Mutations in a minibinder against a bacterial SirA-like protein

Target, a bacterial SirA-like protein (possibly a single domain of it): MTYDYEFDGTAFSCPLLLTHTKKEIEKIPAGKILKIITKDPSAVIDFKTYTSITKHTLLTYEKKEELFYFYIKKGN

Starting minibinder, 81 residues: GKEEEKEFEKIIEKAKPEVKEALREIKKTDPEIMRQLLAIFKDGEEKNLHIFRDEDTNSRYLIVSNKKDDILMLVFLGPIQ

The site centred on a target helix presenting I45, K48, T49, Y50, S52 and I53, with T54 in the loop beyond and K22 on another helix. Three binder strands met this surface through H50, F52, D54, Y61, I63 and L74, joined by a loop carrying K68 to I71. Binder D54 and D56 paired with target K48, and binder D70 with target K22. All structures and binding outcomes here came from computation, and none was measured.

Each variant was made from the best design so far, the incumbent, and compared with it. Mutations always refer to the binder.

1. With I63H+S65M+D70E, predicted binding weakened sharply. The complex could not be modelled reliably, so only the old contacts offered clues. Binder I63 had rested against target T49 and I53, S65 had grazed that same I53, and D70 had paired with target K22. A polar ring and a long methionine may have crowded the helix, but no single mutation could be blamed.

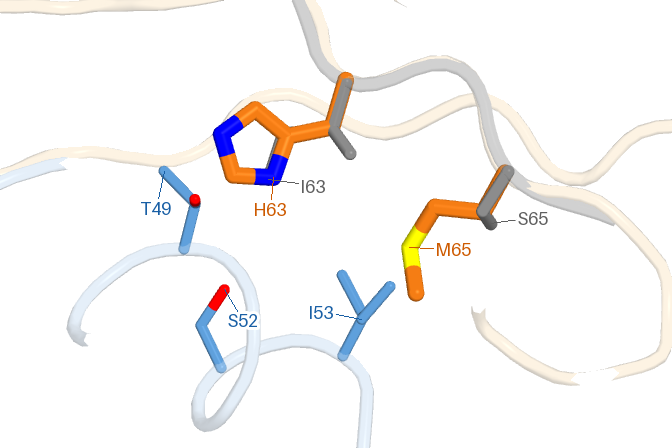
I63H+S65M laid onto the earlier design's pose near target T49, S52 and I53, with old side chains gray, new ones orange and target residues blue. These views use one predicted model apiece and draw its polar contacts as dashes; the text counts only contacts that most of the models share.

2. In the computational screen, I40V+L74R was predicted to strengthen binding. L74, on the binder's third strand, had touched only target T49. Arginine kept that contact, added a hydrogen bond to it, reached target I45 and formed a salt bridge with target D46, although binder I71 lost touch with target I53. An aliphatic stem ending in a positive charge suits such a mixed patch. Position 40, in the third helix, had no steady contact, so arginine was the likelier contributor, though it was not tested alone. Both mutations were carried forward.

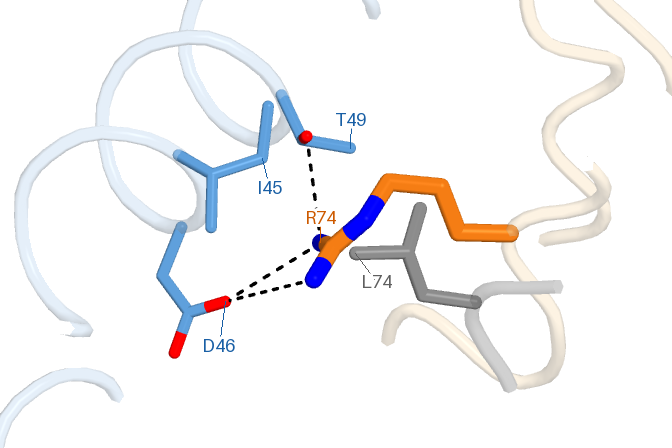
L74R beside target I45, D46 and T49.

3. With M34A in place, the target was predicted to be engaged about as well as by the incumbent. Neither side chain at this third-helix position made lasting contact with the target. A hydrogen bond appeared between binder H50 and the backbone of target S52 without evident benefit, and M34 was retained.

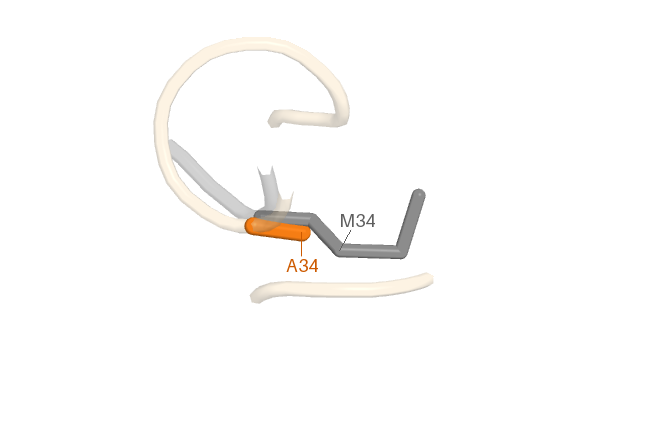
M34A, with no target residue close enough to be drawn.

4. With I63V+D69N+R74M, modelled binding fell steeply. No dependable pose emerged. Methionine could not reproduce the salt bridge from R74 to target D46, a plausible cost. However, the side chain facing target T49 and I53 was also shortened, and the loop residue against target T54 lost its charge, so the cause stayed unresolved.

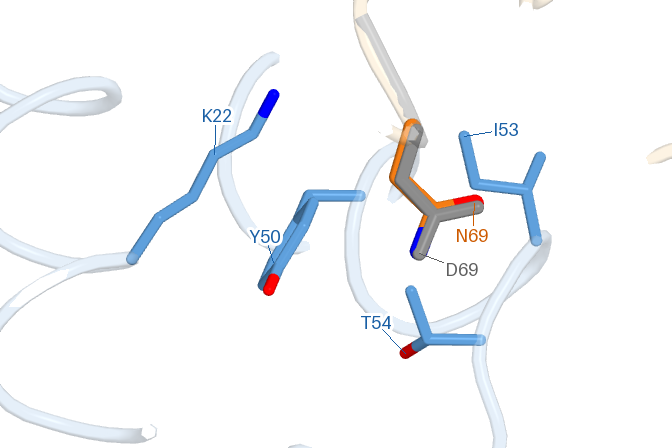
D69N near target K22, Y50, I53 and T54.

5. The screen predicted that F52I+R74Q would weaken binding greatly. The binder could not be placed with confidence. F52, on its first strand, had laid a ring against target K48 and S52, a surface that isoleucine might cover poorly. Neutral glutamine also gave up the charge pairing with target D46. Either loss could have mattered.

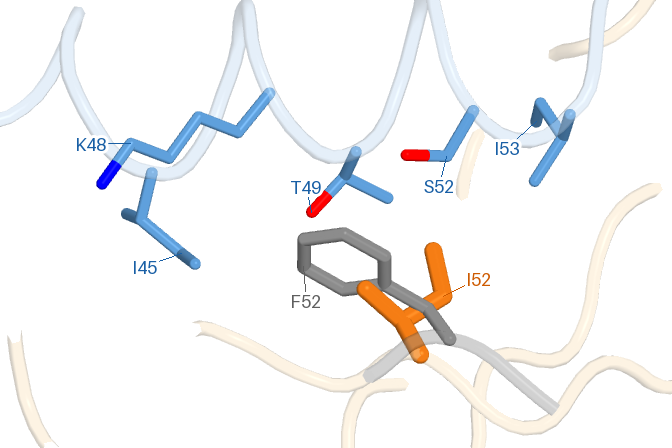
F52I among target I45, K48, T49, S52 and I53.

6. With D56K+I63M+D69R in place, predicted engagement was far worse than the incumbent's. There was no trustworthy complex to inspect. Lysine replaced an aspartate that had paired with target K48, and arginine put a positive charge in the loop near target K22. Repulsion from these target lysines was a reasonable inference, although methionine may also have disturbed the packing at position 63.

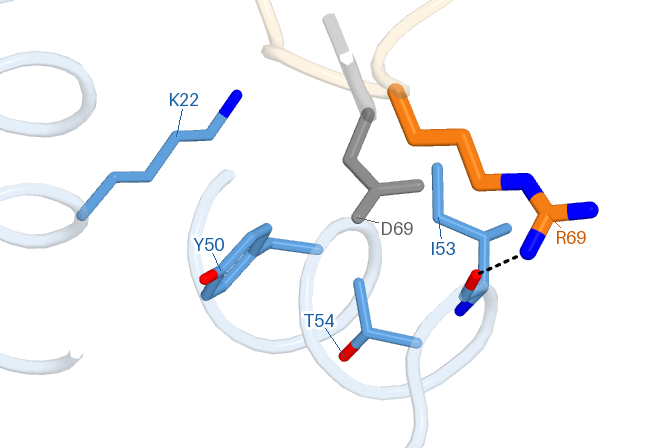
D69R near target K22, Y50, I53 and T54.

7. With D56E, predicted binding improved. The glutamate kept this loop's salt bridge to target K48 and also reached target Y61, lying against it and forming a hydrogen bond. Elsewhere, binder D69 gained a backbone hydrogen bond with target K22. The extra methylene apparently supplied reach while preserving the useful charge, and this single mutant became the incumbent.

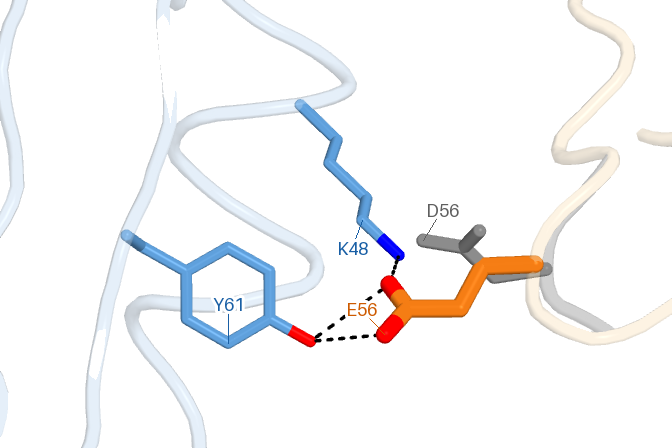
D56E with target K48 and Y61.

8. Y61F+S65H was predicted to leave binding essentially unchanged. Both positions lay on the binder's second strand. Phenylalanine met target I45 just as binder Y61 had, suggesting that the ring mattered more than its hydroxyl. Histidine made fuller contact with target I53 than serine had, but the pair brought no net gain and was not kept.

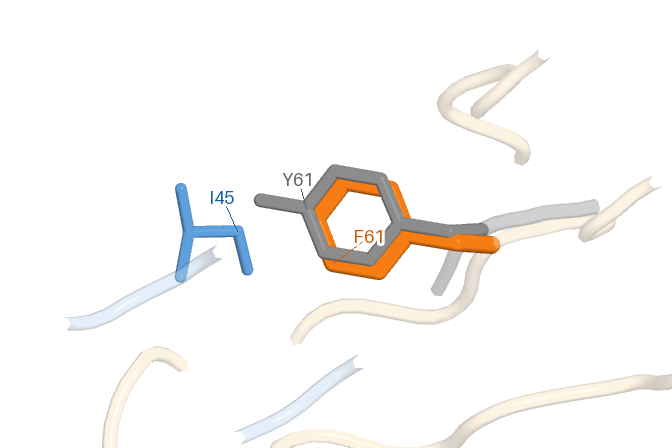
Binder Y61F beside target I45.

9. With I63Q+R74W in place, the target was engaged far more poorly in the prediction. No convincing pose was found. Glutamine brought a polar amide to the position facing target T49 and I53, while tryptophan replaced the flexible, charged partner of target D46 with a bulky neutral ring. Both looked like poor matches, but their effects could not be separated.

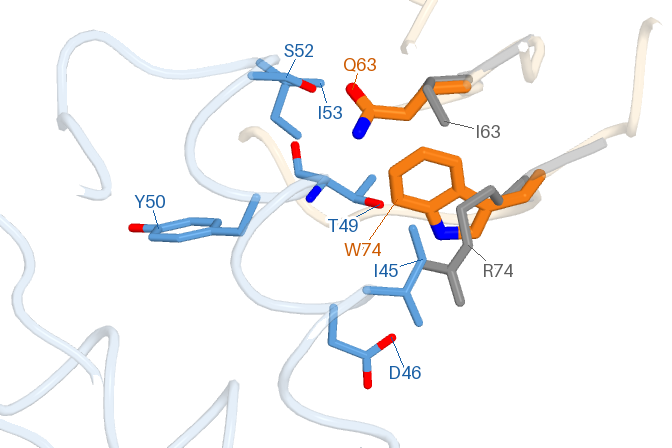
I63Q+R74W laid onto the earlier design's pose, with target I45, D46, T49, Y50, S52 and I53.

10. With E56M+I63L, computed binding dropped markedly. Methionine only brushed target K48 and Y61, losing the glutamate's salt bridge and hydrogen bond. Leucine kept contact with target T49 but not I53. Binder I71 shifted from target T49 and Y50 to I53, and binder D69 lost its backbone hydrogen bond with target K22. Binder F52 picked up target T49, evidently too little to offset the lost polar contacts and altered packing.

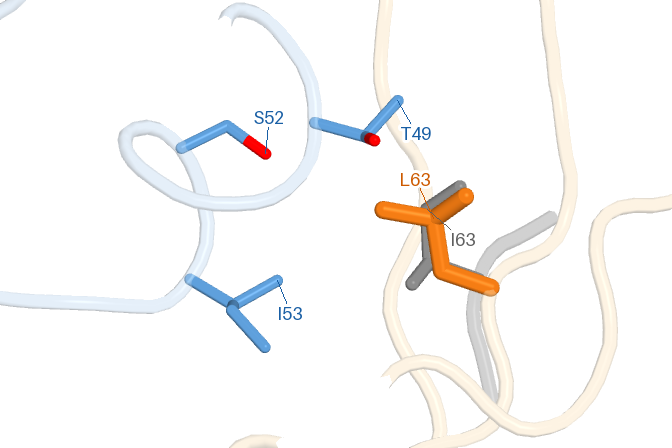
I63L facing target T49, S52 and I53.

11. In the screen, I71L+R74I was predicted to weaken binding severely. Isoleucine at 74 still covered target I45 and T49, but without the salt bridge to D46 or the hydrogen bond to T49. Leucine at 71 exchanged target Y50 for L18. Binder I63 also lost target I53, while binder F52 and S65 gained packing. The result fitted a need for arginine's polar tip, though the loop change may have shared the blame.

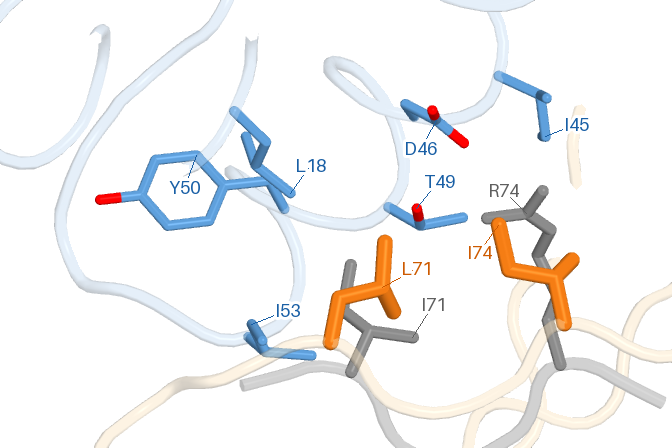
I71L+R74I with target L18, I45, D46, T49, Y50 and I53.

12. With E56P in place, modelled engagement was far below the incumbent's. Proline made no persistent contact, so the links to target K48 and Y61 disappeared. As a lone mutation, it gave direct evidence that this position mattered, although proline's constraint on the loop backbone may have added to the cost of removing the carboxylate.

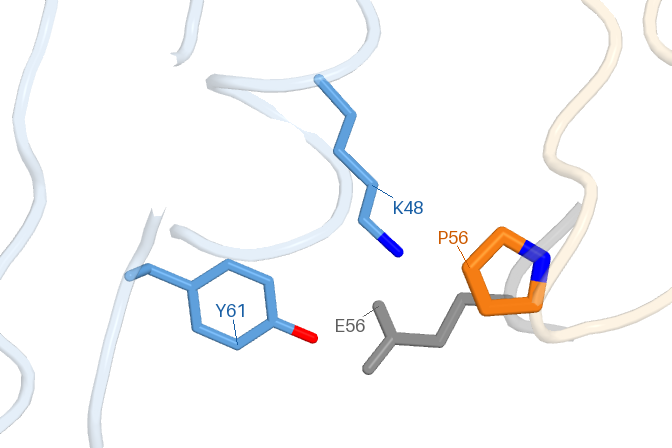
E56P with target K48 and Y61.

13. With D30N+I63V, predicted binding improved. Valine preserved the contacts with target T49 and I53, and binder F52 gained contact with T49. Loop position 30 had no steady contact before or after. A smaller, still β-branched side chain may have let the sheet settle better, but a contribution from D30N could not be excluded. Both were kept. The result also suggested that valine alone had not caused the decline in variant 4.

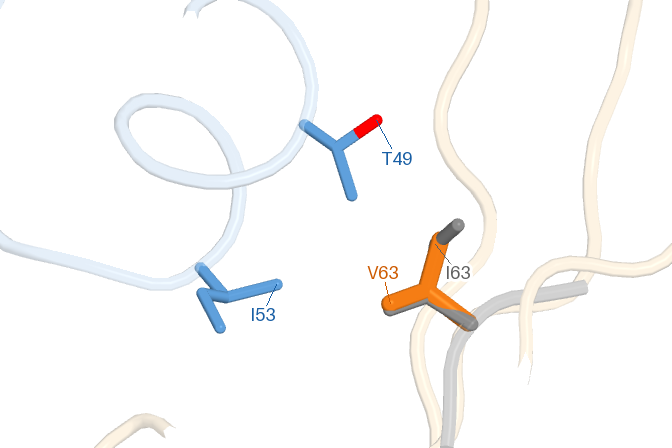
I63V against target T49 and I53.

14. The computation predicted stronger binding for K42V+N48T+D69E. Glutamate retained the aspartate's contact with target T54 and its backbone hydrogen bond with target K22. Binder positions 42, in the third helix, and 48, in the first strand, had no steady target contact. Binder H50 gained a hydrogen bond to target S52 and binder S65 settled against target I53, while F52 lost target T49 and V63 lost target I53. These exchanges did not clearly explain the gain. All three mutations entered the incumbent.

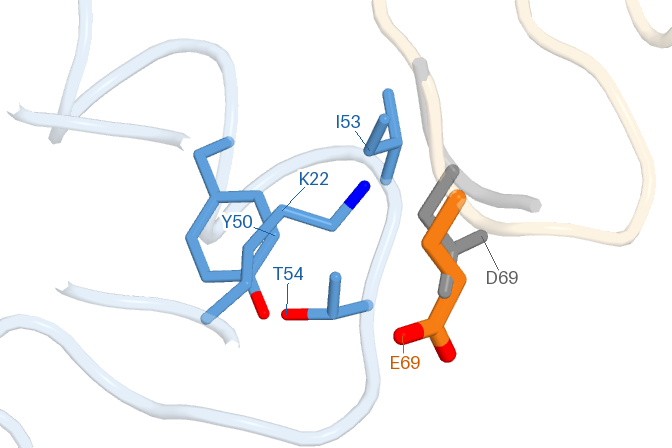
D69E near target K22, Y50, I53 and T54.

15. With D54E+I71S in place, the target was expected to be engaged much less well than by the incumbent. Glutamate on the first strand preserved both the packing and the salt bridge with target K48. Serine, however, only skimmed target T49 and I53, where isoleucine had sat against T49 and Y50. Lost hydrophobic bulk in the loop was the likelier cause, though it was not isolated.

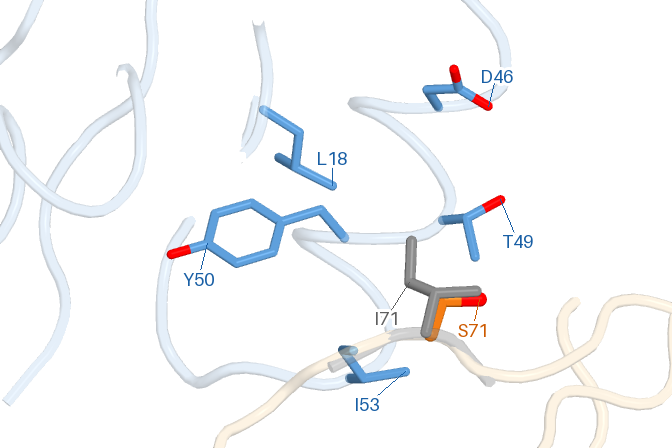
I71S among target L18, D46, T49, Y50 and I53.

16. With E56I+Y61W+I71R, predicted binding weakened drastically. The model gave no reliable arrangement of the two chains. The mutations removed the carboxylate serving target K48 and Y61, enlarged the ring beside target I45, and put a charge where isoleucine had met target T49 and Y50. Any of these could have hurt, and the incumbent stood.

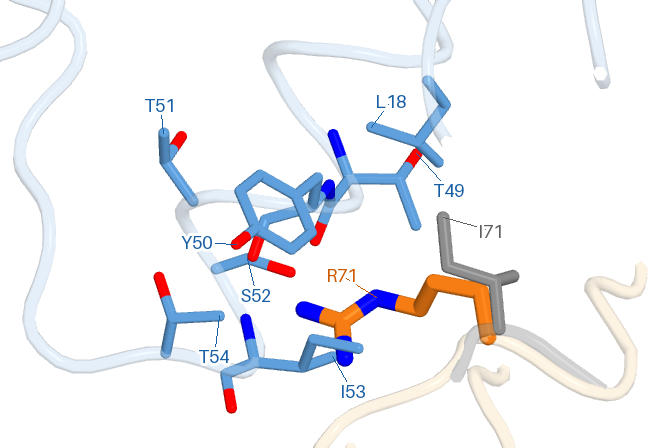
I71R laid onto the earlier design's pose, near target L18 and T49 through T54.

The best design was variant 14, which carried D30N+I40V+K42V+N48T+D56E+I63V+D69E+L74R. It was predicted to bind far better than the starting design, and its interface was modelled with confidence.

Final sequence: GKEEEKEFEKIIEKAKPEVKEALREIKKTNPEIMRQLLAVFVDGEEKTLHIFRDEETNSRYLVVSNKKEDILMRVFLGPIQ

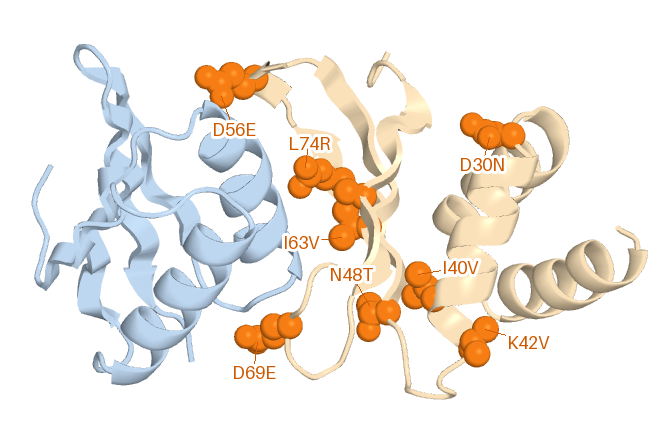
The whole final complex, with the target pale blue, the binder pale orange and side chains that differ from the start shown as orange spheres.

For this target, the predictions favored compact hydrophobic packing along the helix, bordered by complementary charges. At the centre, that meant a small β-branched residue at binder position 63 against target T49, and isoleucine at 71 against target T49 and Y50. Rings at binder positions 50, 52 and 61 covered target I53, K48 with S52, and I45, respectively. Around them, the predictions favored arginine at 74 for target D46 and T49, and glutamate at 56, long enough to reach both target K48 and Y61. The best design also kept acids at binder position 54, facing target K48, and at 69 and 70, near target K22.

The changes to avoid were losing the charge at 56 or 74, placing positive residues near the target's lysines, putting longer or polar side chains at 63, and replacing the isoleucine at 71. Among the interface positions, only 56 was tested by single mutations, so the other preferences remained inferences from combined changes and modelled contacts.